# A minibinder against a bacterial cyclophilin-like domain

The surface covered by this binder was built mostly from loops of the target, a bacterial cyclophilin-like domain-containing protein. Tyrosine, proline and tryptophan rings offered places to pack, while tyrosine hydroxyls and exposed backbone offered hydrogen bonds. All structures and binding outcomes described here were computed and had no experimental backing.

Target sequence: MLAAAAAVALATSGAATQSANAAPDSSADSPSRKLSGKKIEVHVGTKSFVVDLYDNPTADDLLQRLPLTLKSTNYPGYDEKIIRLEQPLSMQGAPPGDDPRIPEVGYYHPGQWIALYYGHIGYWQGKVPLGRIHASVSDIGAIPEDAPVRIVGLSTVRQQ

Starting minibinder, 94 residues: MSKKKKLKKARLRITVKGPDGSAEELRRKIASKLEEETGLKADPDSVFDLEADENTEKILKARVETITDQLGWLYGIDLKEYEIDVEFTVEEEQ

The predicted pose of the binder on its target:
């Protein structure tokens, strides 16, 4: 019997478990994760990562605002690097929440930030997946606090 | 047990000032969501007694801030009408 169980962080959706047989696999690919064929590049500190954007209105909104110059910070207690936006992205058609893939890029509406996920996050209401990132979890995790961020579109399509 | 990972007793208090009735309701929702996320239990005044290390305060304060933002979004609450404070104290010298 150990008294070290000071904080047990298990997020449950309350009594929603009363529908266990109806517990649809909320981790299943949502319509929000269809690839759009569009790409962006995220420059963070000394590294850059290509992101294949998903086909959803939130990701489209991000793309239309590029280029952006921002700053990355850690979020205490979670394996994510967050990039706060000055204006929120569209939530049109967004799911009620999301359980991020790892690694992945997502948007968190209540906090108004883009996140680079490099470890387990869990389900959060207000999250929307933005894109598949081509980066290792160790590369994302190594991004220093207050790293400069530049996000640009890679919308130049090869000519026919 | 071990001095490598010594936990100290601590207290986190959530207070909310704002329109009557709605401030108390918001405070209770914040505390309830924190209970769900952490497994900690609040008393009726949204006070948590817990064991803490050197990272616990900033983790819990960040969670309360995020929970607050989430609830404001979910319920359409204009958070500018509220004053939300989190007090964290550590019992060290007993």

The binder laid its second helix across this surface. Its Lys58, Ile59, Ala62 and Arg63 met the target loop from Tyr75 to Tyr78. Its Thr66 sat among target Tyr75, Tyr108 and Trp124, and its Asp69, Gln70, Trp73 and Leu74 covered the area around target Pro110 and Gln125. Each mutant was made from, and compared with, the current lead, meaning the best design up to that point.

## 1. Glutamate 37 to glutamine

Changing glutamate 37 to glutamine in the binder decreased its predicted affinity. Glu37, in the first helix, had only grazed target Tyr78, and the mutant could not be placed reliably on the target. The substitution removed a negative charge while preserving size, but so faint a contact did not explain the loss. The starting design remained the current lead.

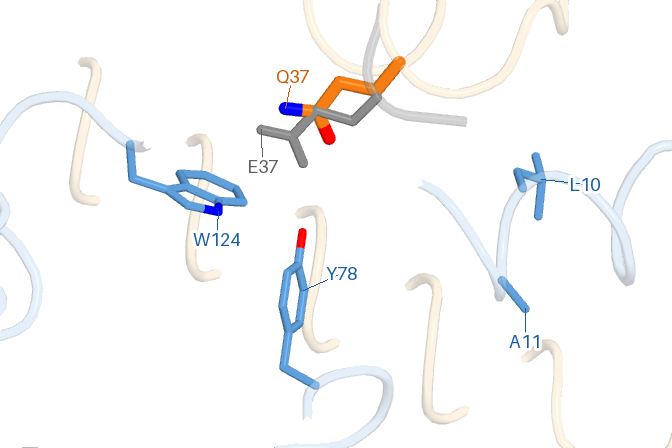
Glutamate 37 to glutamine near target Tyr78 and Trp124, with the old side chain in gray, the new one in orange and target residues in blue. In every panel, a dashed line is a polar contact in that particular model; only those that persist from model to model count as bonds in the text.

## 2. Leucine 12 to methionine and threonine 66 to phenylalanine

Together, leucine 12 to methionine and threonine 66 to phenylalanine made for a far worse predicted binder. Leu12, in the first strand, had no steady contact with the target, whereas Thr66 had hydrogen-bonded to target Tyr75 and packed against Tyr108 and Trp124. No dependable complex emerged. A bulky ring without a hydroxyl may have fitted poorly there, although this mutant alone could not separate the substitutions. Both were dropped.

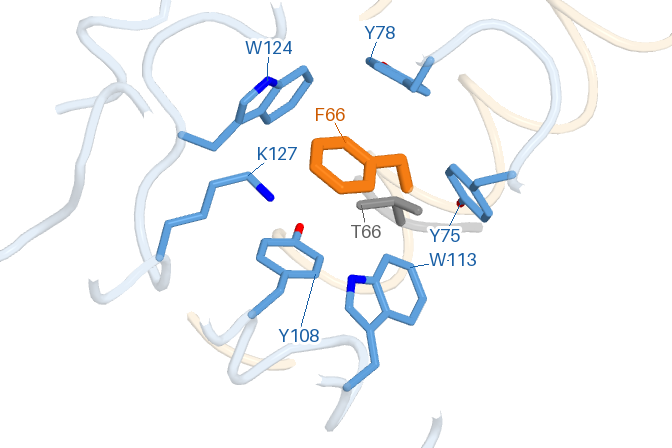
Threonine 66 to phenylalanine among target Tyr75, Tyr108 and Trp124.

## 3. Glutamine 70 to histidine

For glutamine 70 to histidine, the computed verdict was much weaker binding. Gln70 had rested against target Pro110 and hydrogen-bonded to the backbone of Gln125, and with histidine the binder's position became uncertain. Histidine can also form hydrogen bonds, but its rigid ring probably could not reproduce the reach and geometry of a flexible amide. Glutamine stayed.

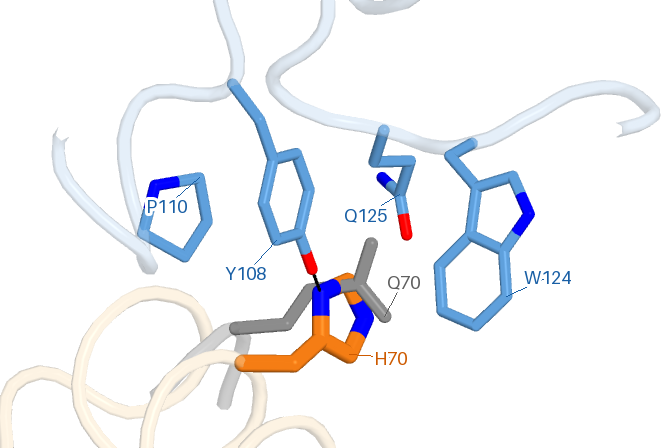
Glutamine 70 to histidine beside target Tyr108, Pro110 and Gln125.

## 4. Glutamate 51 to aspartate and arginine 63 to glycine

The predicted effect of glutamate 51 to aspartate with arginine 63 to glycine was strongly unfavorable. Glu51, in the second strand, had no lasting target contact, while Arg63 had both packed against and hydrogen-bonded to target Tyr78. The mutant found no convincing placement. Glycine removes the side chain and tends to destabilize helices, making it the likelier cause, though the substitutions were not tested apart. Neither was kept.

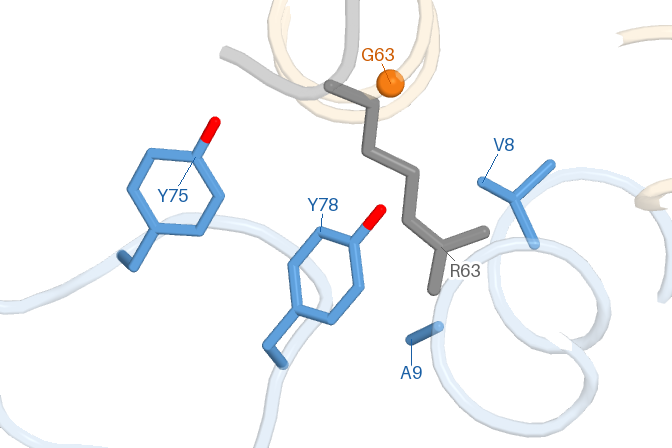
Arginine 63 to glycine near target Tyr75 and Tyr78.

## 5. Alanine 62 to isoleucine

The alanine 62 to isoleucine mutant showed greatly reduced binding in the prediction. Ala62 had nestled against target Tyr75 and Pro76, with a backbone hydrogen bond to Tyr75. The mutant had no well-defined bound arrangement and was set aside. Where a helix approaches its partner this closely, a methyl group may be all that fits, and branched isoleucine plausibly held the surfaces apart.

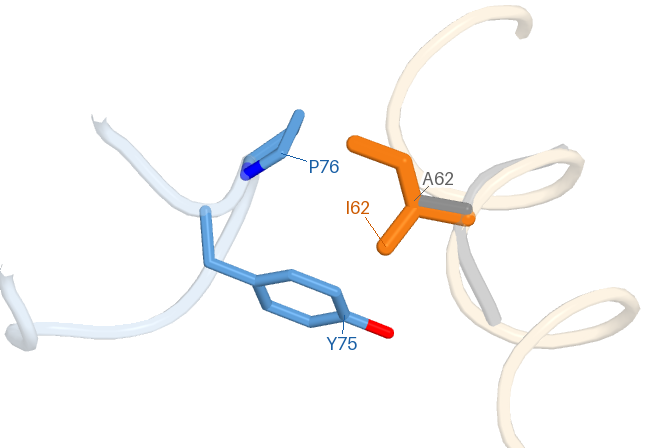
Alanine 62 to isoleucine by target Tyr75 and Pro76, with the mutant laid onto the earlier design's pose.

## 6. Threonine 66 to phenylalanine

With threonine 66 to phenylalanine alone, predicted recognition of the target was poorer than in the current lead. Again the binder could not be positioned with confidence. Phenylalanine was therefore harmful by itself, presumably because it crowded target Tyr75, Tyr108 and Trp124 while offering no side-chain hydrogen bond. The loss was smaller than in mutant 2, suggesting that methionine 12 had added a cost of its own. Threonine was retained.

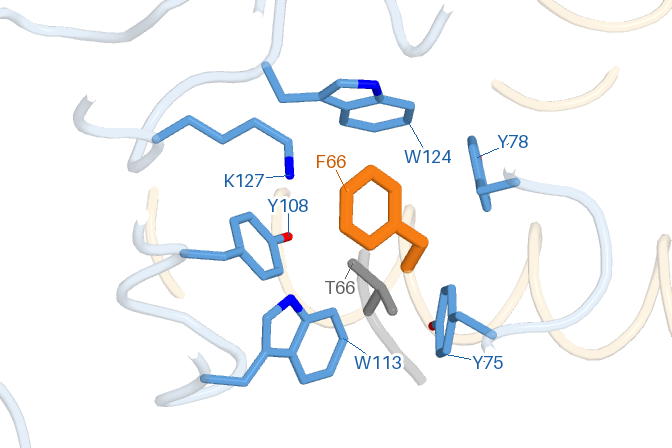
Threonine 66 to phenylalanine with target Tyr75, Tyr78, Tyr108 and Trp124.

## 7. Alanine 62 to aspartate

Changing alanine 62 to aspartate sharply decreased the binder's predicted affinity. No trustworthy pose replaced alanine's close fit against target Tyr75 and Pro76, and the mutant was discarded. Burying a carboxylate is costly because it must shed water. Since hydrophobic isoleucine had also fared badly, however, the simplest shared explanation was a lack of room.

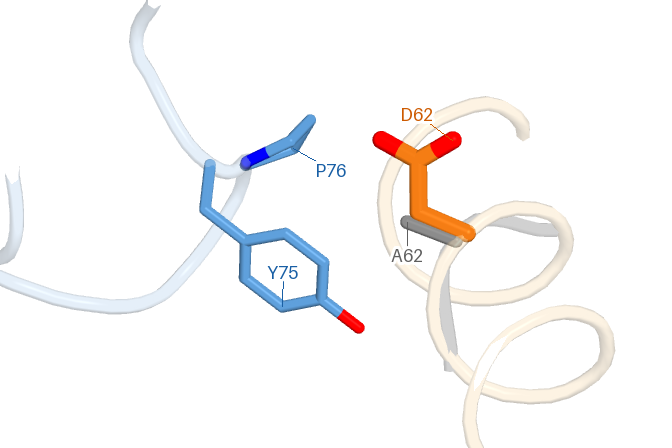
Alanine 62 to aspartate by target Tyr75 and Pro76, with the mutant superimposed on the earlier design's pose.

## 8. Glutamate 36 to isoleucine and isoleucine 59 to serine

Glutamate 36 to isoleucine combined with isoleucine 59 to serine made for a worse binder in the model. Glu36, in the first helix, had not consistently touched the target, but Ile59 had covered target Pro76 and Gly77. The mutant's binding mode was unresolved. Small, polar serine probably gave up useful nonpolar packing, though an effect of position 36 could not be excluded. The current lead was unchanged.

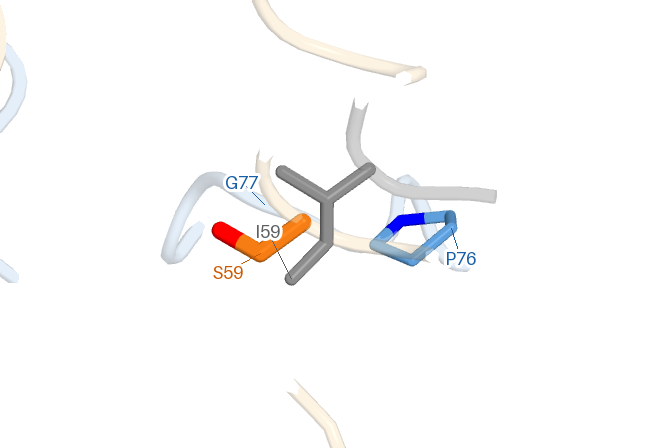
Isoleucine 59 to serine opposite target Pro76 and Gly77.

## 9. Arginine 63 to valine

For arginine 63 to valine, the verdict was that predicted binding worsened greatly. Arginine's packing and hydrogen bond with target Tyr78 gave way to a complex too uncertain to interpret. Valine is short and branches next to the backbone, so it may have been both a poor partner for the tyrosine ring and a poor fit to the helix. Arginine stayed.

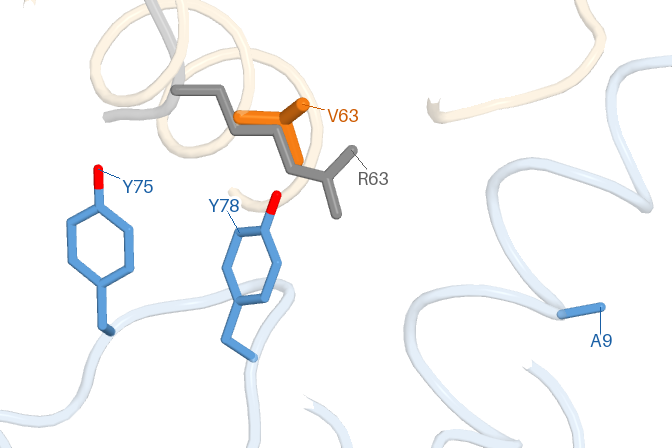
Arginine 63 to valine near target Ala9, Tyr75 and Tyr78.

## 10. Lysine 58 to isoleucine

The computed effect of lysine 58 to isoleucine on binding was unfavorable. Lys58 had leaned on target Pro76, and the mutant, which lacked a reliable pose, was not kept. Lysine can pack with its hydrocarbon stem while leaving its charged tip in water. That combination may have suited this end of the interface better than a shorter, wholly nonpolar side chain.

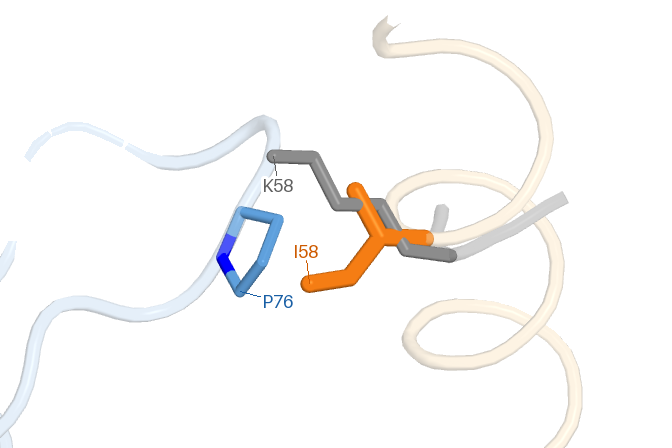
Lysine 58 to isoleucine next to target Pro76.

## 11. Threonine 66 to asparagine

The threonine 66 to asparagine mutant showed improved predicted binding and became the current lead. Threonine had hydrogen-bonded to target Tyr75 and touched Tyr108 and Trp124, whereas asparagine both hydrogen-bonded to and packed against Tyr108. The binder shifted, and its Gln70 also gained a hydrogen bond to that tyrosine. Unlike phenylalanine, a compact amide apparently fitted among the rings while supplying a polar partner for target Tyr108.

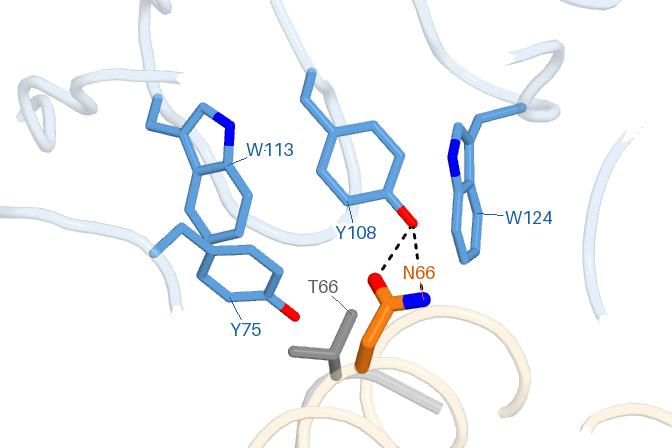
Threonine 66 to asparagine among target Tyr75, Tyr108 and Trp124.

## 12. Glutamine 94 to glutamate

In the glutamine 94 to glutamate mutant, predicted recognition of the target was about equal to that of the current lead. The pose moved, but this last residue of the binder made no persistent target contact in either form. An added charge on the tail seemed to matter little, and it was not carried forward.

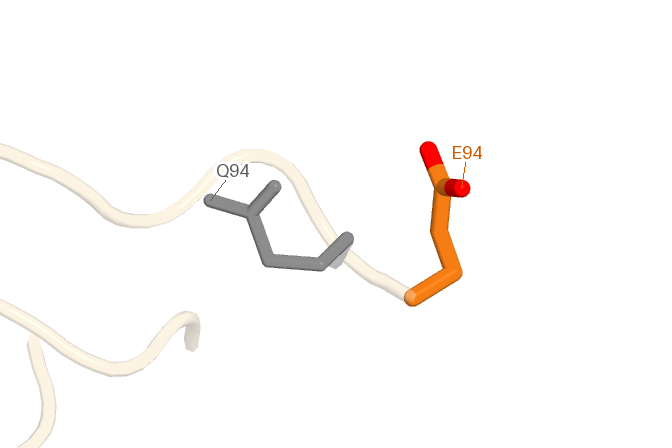
Glutamine 94 to glutamate, with the old binder laid onto the new pose and no target residue close enough to draw.

## 13. Aspartate 78 to asparagine and leucine 79 to lysine

Introducing aspartate 78 to asparagine and leucine 79 to lysine into the binder increased its predicted affinity. Neither loop position held a steady target contact before or after, so direct contacts did not explain the gain. The pair made the binder more positive and the pose shifted, leaving electrostatics or loop shape as possible causes. Neither substitution could be credited alone, and both joined Asn66 in the current lead.

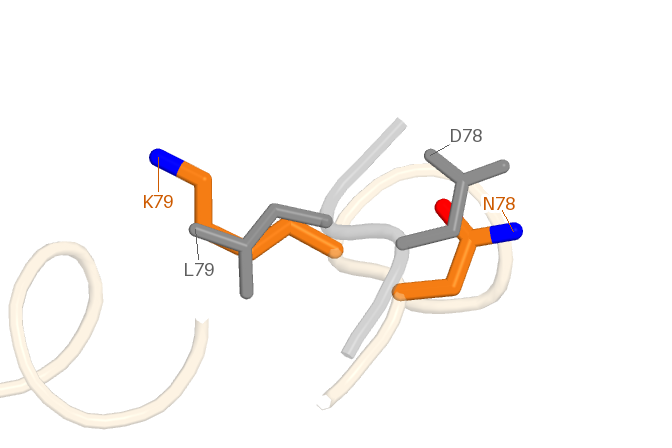
Aspartate 78 to asparagine and leucine 79 to lysine, with no target residue near enough to show.

## 14. Arginine 63 to isoleucine

Arginine 63 to isoleucine made for a far worse predicted binder. In the current lead, Arg63 packed against target Tyr78 without its earlier hydrogen bond, and isoleucine still touched that ring. The binder moved, however. Its Asn66 gained packing against target Tyr75 and Trp124, while its Gln70 lost both the hydrogen bond to target Tyr108 and the contact with Pro110. Arginine, which was retained, may thus have helped to seat the whole helix, consistent with the losses seen with glycine and valine.

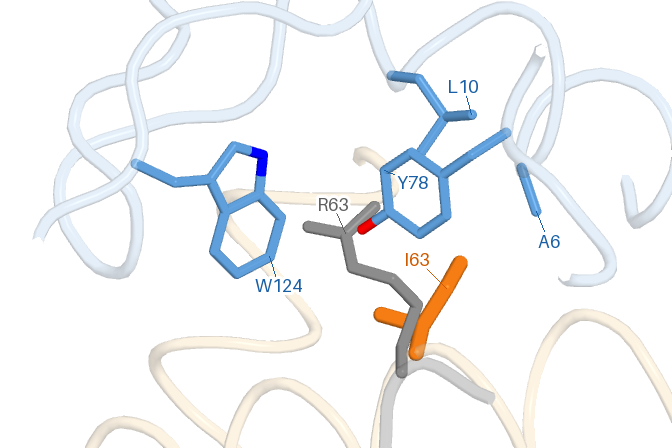
Arginine 63 to isoleucine near target Tyr78 and Trp124.

## 15. Tryptophan 73 to aspartate

For tryptophan 73 to aspartate, the modelled verdict was a severe loss of binding. Trp73 had spread across target Met91, His109, Pro110, Gln125 and Gly126, and without it no credible complex was obtained. A small, charged side chain presumably could not replace the broad packing face of the indole ring. Tryptophan stayed.

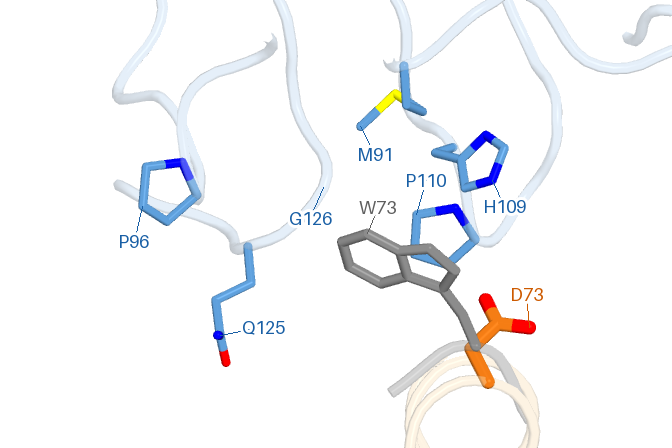
Tryptophan 73 to aspartate near target Met91, His109, Pro110 and Gln125, with the mutant laid onto the earlier design's pose.

## 16. Glutamate 37 to glutamine

The predicted effect of glutamate 37 to glutamine, made this time in the current lead, was favorable, and it was kept. Glu37 now lay against target Trp124, and glutamine preserved that contact as the pose shifted. A neutral amide may have been easier than a carboxylate to hold against the aromatic ring. The same substitution had hurt in mutant 1, when the residue merely brushed target Tyr78, so its value evidently depended on the surrounding design.

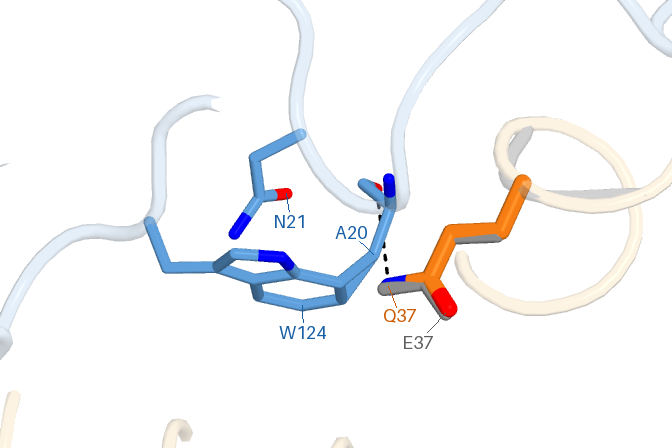
Glutamate 37 to glutamine near target Ala20, Asn21 and Trp124, with the old binder laid onto the new pose.

## The final design and the target's preferences

Mutant 16 was the best design overall, with a confidently modelled interface and far better predicted binding than the start. It carried glutamate 37 to glutamine, threonine 66 to asparagine, aspartate 78 to asparagine and leucine 79 to lysine.

Final sequence: MSKKKKLKKARLRITVKGPDGSAEELRRKIASKLEEQTGLKADPDSVFDLEADENTEKILKARVENITDQLGWLYGINKKEYEIDVEFTVEEEQ

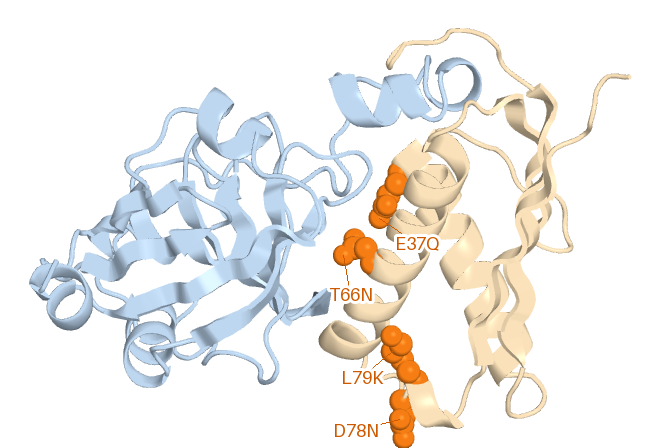
The whole final complex, with the target in pale blue, the binder in pale orange and side chains that differ from the start as orange spheres.

The predictions favored an interface carried by the binder's second helix. Against the target loop from Tyr75 to Tyr78, they preferred lysine at binder position 58, small alanine at 62, long arginine at 63 and probably nonpolar isoleucine at 59. Further along, they favored amides at 66 and 70, both hydrogen-bonded to target Tyr108, and a broad tryptophan at 73 over target His109, Pro110, Gln125 and Gly126. Binder Thr56 and Asp69 touched target Val8 and Pro110, respectively, but were never varied.

Outside that helix, the predictions favored Asn78 and Lys79 as a pair, and neutral glutamine at 37 once that position lay against target Trp124. They argued against larger side chains at 62, short or branched replacements at 63, phenylalanine at 66, histidine at 70 and a small acidic residue at 73.